A minibinder against an iron-molybdenum cofactor biosynthesis domain

An aspartate sits in a loop of the target, offering a negative charge beside a patch of nonpolar side chains and accessible backbone. The target is a dinitrogenase iron-molybdenum cofactor biosynthesis domain-containing protein from Phycisphaerales, and its partner is a 63-residue minibinder. All structures and effects here come from a structure prediction model, and real binding may differ.

Target sequence: MLLRIAIPTVDGQFSPHFGKCDGLYICEFNPQTRVVVNPRIVTRPAHTKLHDLGHMLLELSVDMVLGGGMNPNTVANLESVGIDCCLGMSGKTPLDVLHNYDHNPDQERSNICPGVQNPNYQCKYDC

Starting binder: NSRRLLRAERVGLVRIVLSEMREGGRVFYRLVVVDIRTMDPPTTDMPSRAEAEAAFDRVLAAQ

That aspartate, Asp63, forms a salt bridge with binder Arg15, which also hydrogen bonds to the target backbone at Val81 and Gly82. On the binder's first strand, Arg3 meets target Glu79 and Asp84, Leu5 touches Leu3 and Asp63, and Arg10 bonds to Ser61. Binder Val32, Met39 and Pro41 gather around target Val81. Every swap is in the binder, and each mutant is built from and compared with the reference, the best design so far.

Arg3Gln with Asp35Glu leaves predicted affinity about the same. Gln3 gives up arginine's hydrogen bond to the backbone of target Glu79 but makes one to Asp84, plausibly an even trade. Position 35 has no lasting contact with either side chain. The starting design remains the reference.

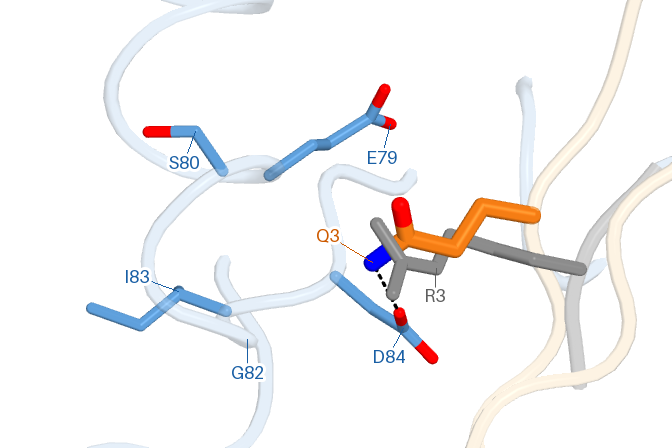
Arg3Gln near target Glu79 and Asp84, with the old side chain gray, the new one orange and target residues blue. Here and below, any dashes link polar atoms that lie close in one sampled model; the text counts only contacts that most of the models share.

Arg3Glu with Val17Ile is expected to be a much weaker binder, and the model cannot place it reliably. Glutamate would bring a negative charge toward target Glu79 and Asp84, while isoleucine might crowd Gly82, against which Val17 rests. Either could be responsible.

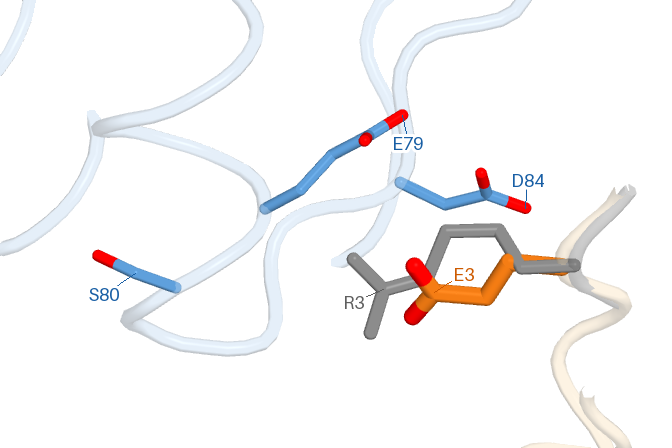
Arg3Glu, laid onto the reference pose, near target Glu79 and Asp84.

Val32His with Met39Thr gives a predicted loss. The original residues both cover target Val81, and Met39 also reaches His55 and Asn77. More polar replacements may cover this patch poorly, although the mutant's position is too uncertain to tell.

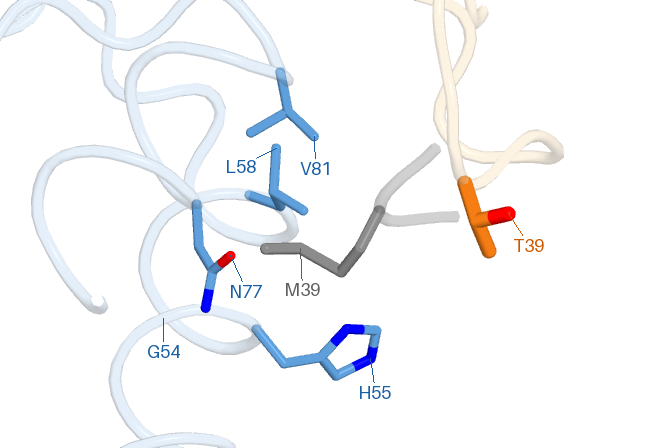
Met39Thr near target His55, Asn77 and Val81.

Leu6Phe with Val32Gln is expected to enhance affinity and becomes the reference. Where valine leaned on target Val81, the amide of Gln32 hydrogen bonds to the backbone of Glu79 and Ser80. Binder Arg10 also gains a salt bridge with Asp63. Position 6 only grazes target Met1 before and after, so glutamine is the likelier contributor, though it is not tested alone.

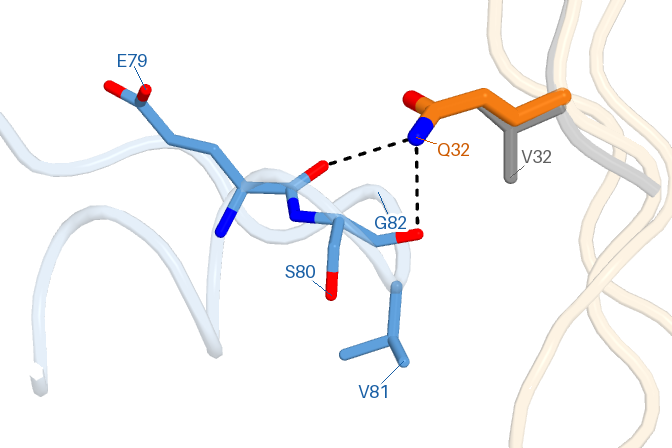
Val32Gln beside target Glu79, Ser80 and Val81.

For Arg10Ser, Gln32Met and Pro41Leu together, the predicted effect is strongly negative, with no dependable binding mode. Serine cannot keep the salt bridge to target Asp63, methionine cannot replace the amide's backbone bonds, and leucine alters a contact with Val81. Their shares cannot be separated.

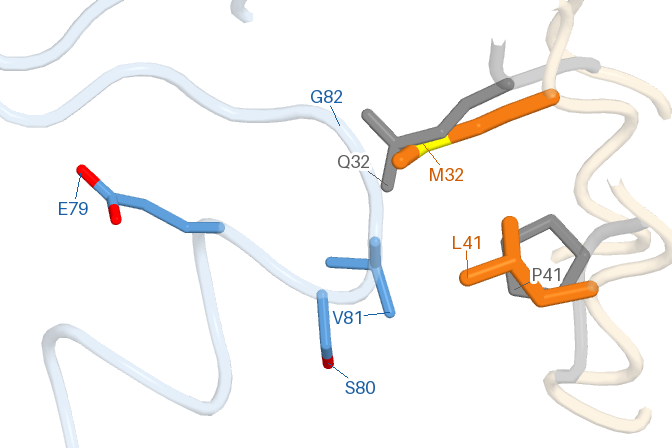
Gln32Met and Pro41Leu near target Glu79, Ser80 and Val81.

Ala8Ile with Arg10Val is expected to hurt badly, and the complex is again uncertain. Valine has neither the charge nor the reach that links Arg10 to target Ser61 and Asp63. Isoleucine also adds bulk where Ala8 skims Met1 and Asp63.

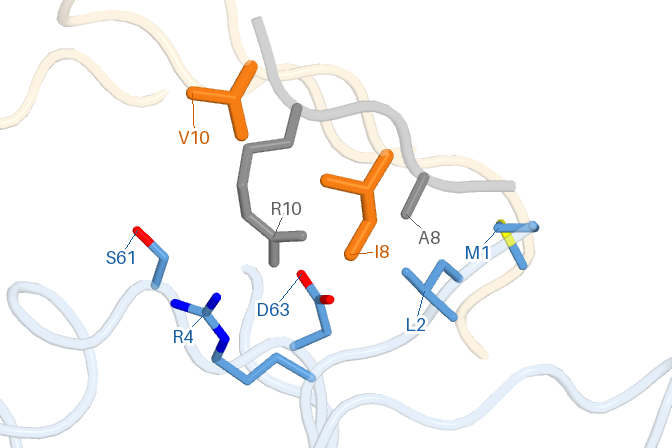
Arg10Val and Ala8Ile near target Met1, Ser61 and Asp63.

Leu5Ile, Arg15Met and Gln32Glu bring a large predicted loss, without a trustworthy arrangement. Arg15 pairs with target Asp63 and bonds to the backbone of Val62, Val81 and Gly82, roles that methionine cannot fill. Glutamate lacks glutamine's hydrogen bond donor and would lie near acidic Glu79. Isoleucine may also disturb Leu5's fit against Met1 and Asp84.

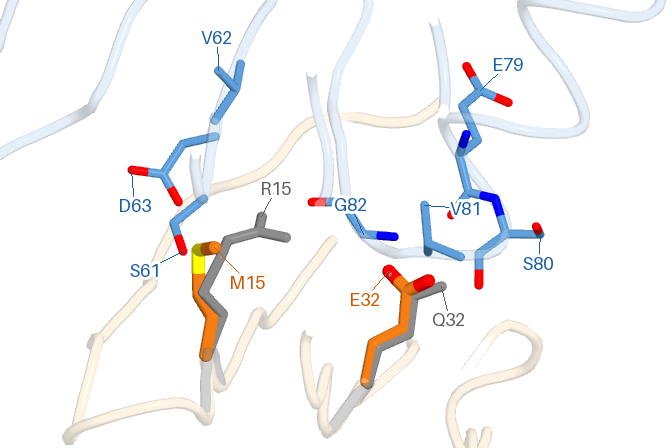
Arg15Met and Gln32Glu, laid onto the reference pose, near target Asp63, Glu79 and Ser80.

Phe6Leu with Arg7Tyr is expected to reduce affinity. Both positions lose a faint touch on target Met1. Binder Leu5 leaves Asp84, while Arg10 gains a salt bridge with Glu59. These mixed changes do not clearly explain the result.

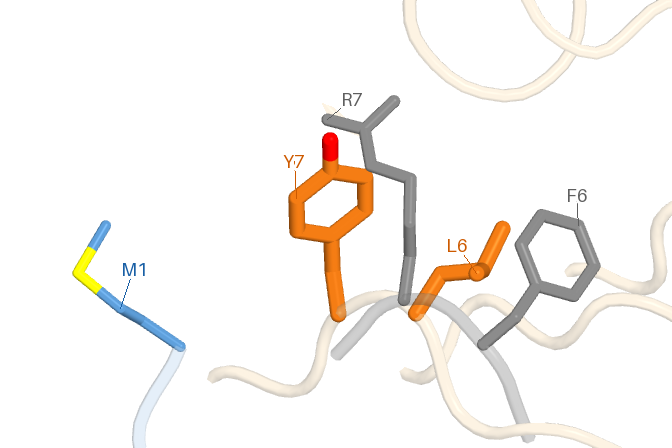
Phe6Leu and Arg7Tyr near target Met1.

Leu5Lys, Phe6Leu and Leu13Asn yield a predicted gain, and all are carried into the new reference. Leucine at position 5 merely rested against target Met1 and Asp84. Lysine keeps the Met1 contact, forms a salt bridge with Asp84 and bonds to the backbone of Asp63 and Gly82. A long carbon chain with a positive tip suits this partly oily, partly acidic spot, and probably explains the gain. Leu6 stays marginal, Asn13 makes no lasting contact, and binder Arg10 pairs with Glu59.

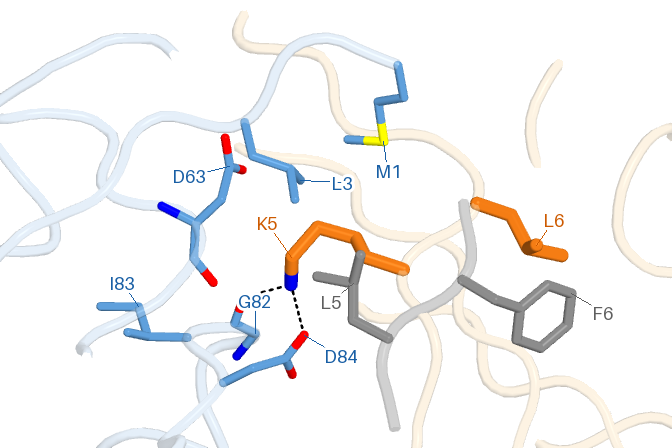
Leu5Lys and Phe6Leu near target Met1, Asp63, Gly82 and Asp84.

Arg3Gln with Glu20Arg is expected to be a weaker binder. In this reference Arg3 has a salt bridge with target Asp84, which glutamine replaces with a hydrogen bond, and binder Lys5 loses its bond to the Asp63 backbone. Position 20 stays off the interface, so any effect there is presumably indirect.

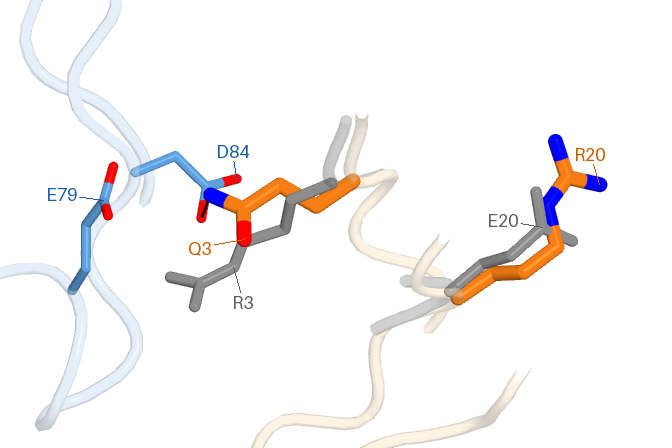
Arg3Gln and Glu20Arg, with target Glu79 and Asp84.

The predicted effect of Arg3Gln, Gln32Val and Asp40Lys is negative. Gln3 again hydrogen bonds to target Asp84, and position 40 makes no lasting contact. Val32 returns to Val81, giving up the backbone bonds to Glu79 and Ser80, while binder Met39 slips off Val81. The result fits a useful role for Gln32 without isolating it.

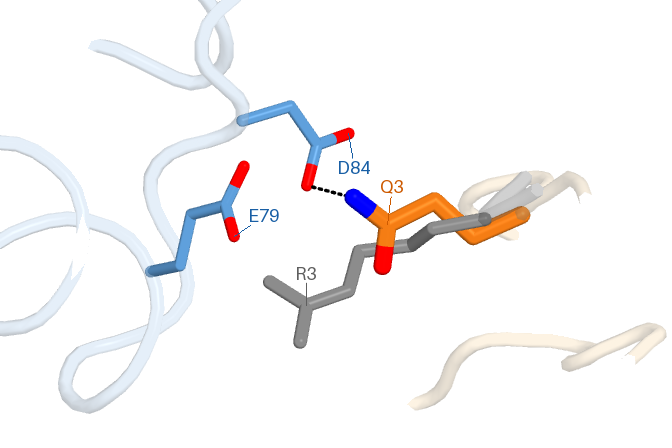
Arg3Gln beside target Glu79 and Asp84.

Arg15Phe with Gln32Asn is expected to reduce affinity sharply, and no clear placement emerges. An aromatic ring cannot form the salt bridge to target Asp63. Asparagine keeps the amide but is one carbon shorter, perhaps too short to reach the backbone of Glu79 and Ser80.

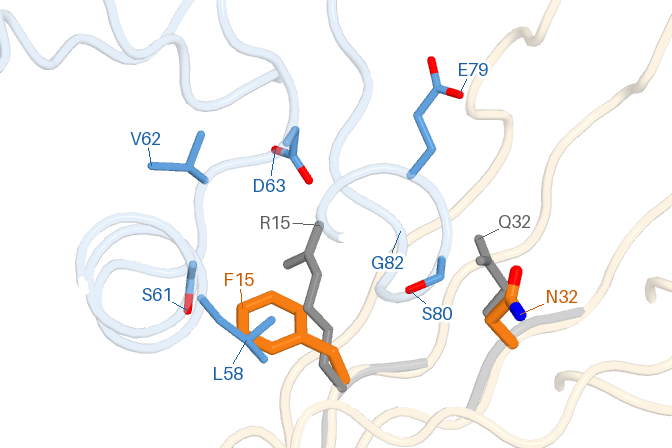
Arg15Phe and Gln32Asn, laid onto the reference pose, near target Asp63, Glu79 and Ser80.

Arg3Gln with Pro42Val is expected to be a much stronger binder and becomes the reference. Gln3 once more trades the salt bridge with target Asp84 for a hydrogen bond, and binder Met39 gains contact with Gly54. Position 42 has no lasting target contact, so the contacts hardly account for so large a gain. Earlier mutants containing Arg3Gln showed no improvement, which points tentatively to Pro42Val. Valine favors strands and restores the backbone NH that proline lacks, so it may steady the fourth strand, which carries Met39.

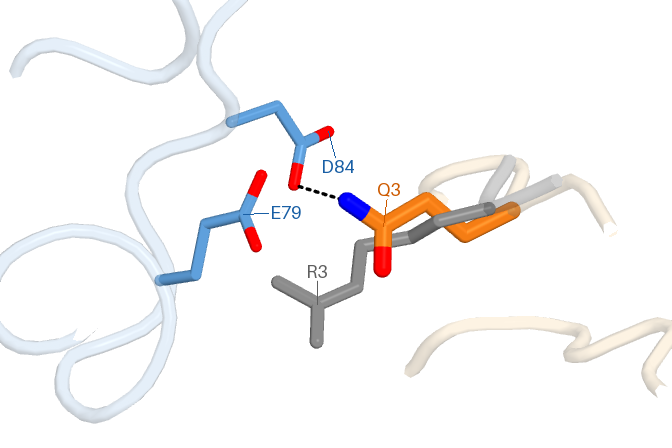
Arg3Gln next to target Glu79 and Asp84.

Gln3His with Arg37Tyr is expected to hurt. Histidine keeps glutamine's hydrogen bond and packing with target Asp84, and position 37 still only brushes His55. Binder Arg10 loses its salt bridge with Glu59, a possible cause that cannot be traced to either swap.

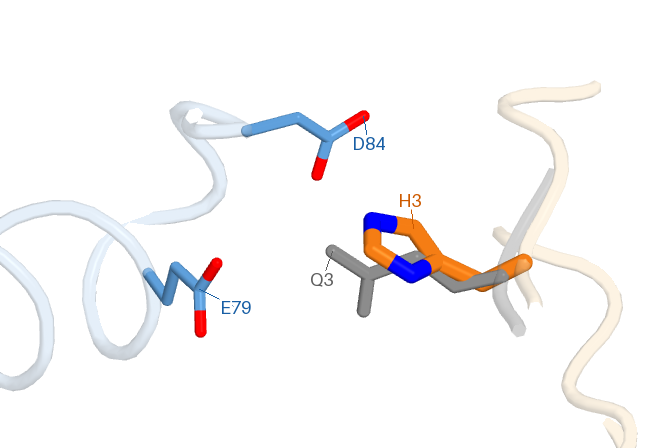
Gln3His beside target Glu79 and Asp84.

Leu6Ala, Arg15Tyr and Arg37Met produce a large predicted loss and leave the binder's position unresolved. Leu6 and Arg37 lie at the fringe, near target Met1 and His55 respectively, so the missing charge opposite Asp63 is the leading suspect.

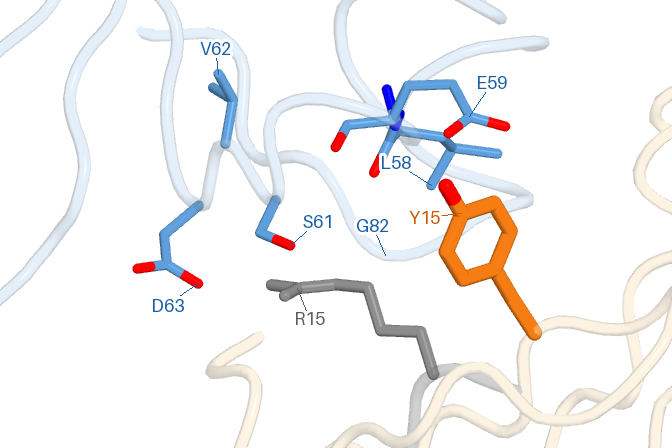
Arg15Tyr near target Ser61, Val62 and Asp63.

With Arg15Tyr and Val34His, the predicted effect is strongly negative, and the model settles on no reliable complex. The salt bridge to target Asp63 is again removed, and a larger, polar ring replaces the valine that fits against Leu58 and Val81.

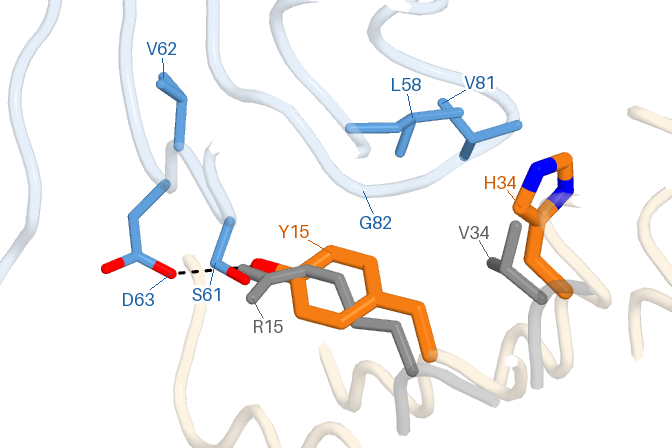
Arg15Tyr and Val34His near target Leu58, Asp63 and Val81.

Lys5Ile, Ile36Val and Met39Leu are expected to reduce affinity greatly. Ile5 makes a backbone hydrogen bond to target Asp84 but loses lysine's salt bridge and its bond to Gly82. Val36 scarcely reaches Leu58, whereas isoleucine lay against Leu58 and Glu59 and bonded to His55 through its backbone. Leu39 keeps His55 and Leu58 but loses Gly54 and Val81. Lost charge and shorter reach probably both contribute.

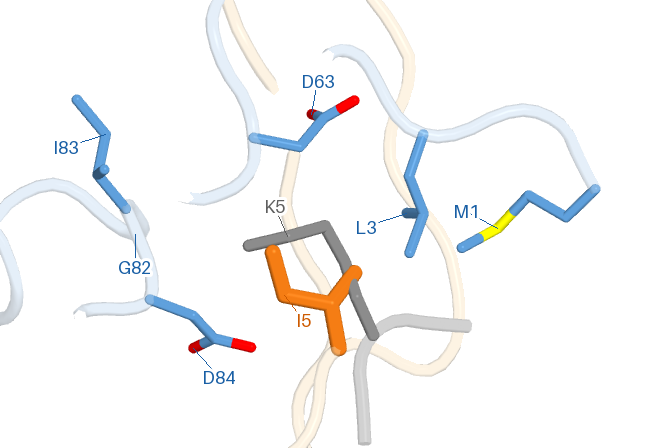
Lys5Ile near target Met1, Asp63, Gly82 and Asp84.

The best design is therefore the Arg3Gln and Pro42Val mutant, which also carries Leu5Lys, Leu13Asn and Val32Gln, with position 6 back to leucine. Its interface is modelled with confidence, and it is expected to be a much stronger binder than the starting design.

Final binder: NSQRKLRAERVGNVRIVLSEMREGGRVFYRLQVVDIRTMDPVTTDMPSRAEAEAAFDRVLAAQ

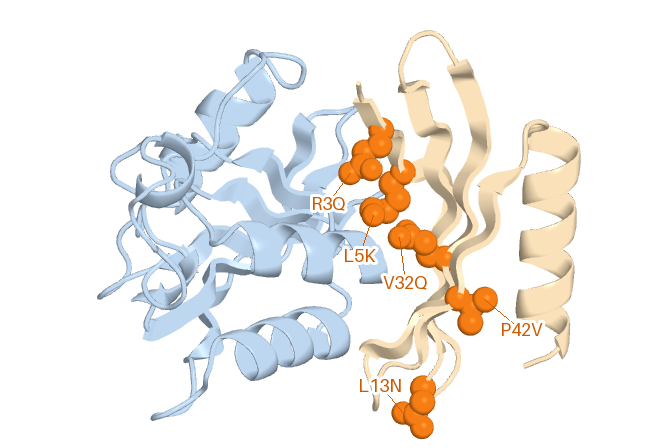
The final complex, with the target pale blue, the binder pale orange and side chains that differ from the start as orange spheres.

Against this target, the predictions favor long, positive side chains facing the acidic residues: binder Lys5 at Asp84, Arg10 at Glu59 and Arg15 at Asp63. They favor glutamine at position 32 to reach the backbone of target Glu79 and Ser80, and accept a neutral hydrogen bonding residue, Gln3, beside Asp84. Binder Val34, Ile36 and Met39 supply nonpolar cover around target His55, Leu58 and Val81, while Val42 may help from outside the interface.

The predictions disfavor mutants that remove the charge at binder positions 10 or 15, put an acid at 3 or 32, or shorten the nonpolar cover or make it polar. Because every mutant combines swaps, these preferences are inferences, firmest for Arg15, whose replacement always accompanies a large predicted loss.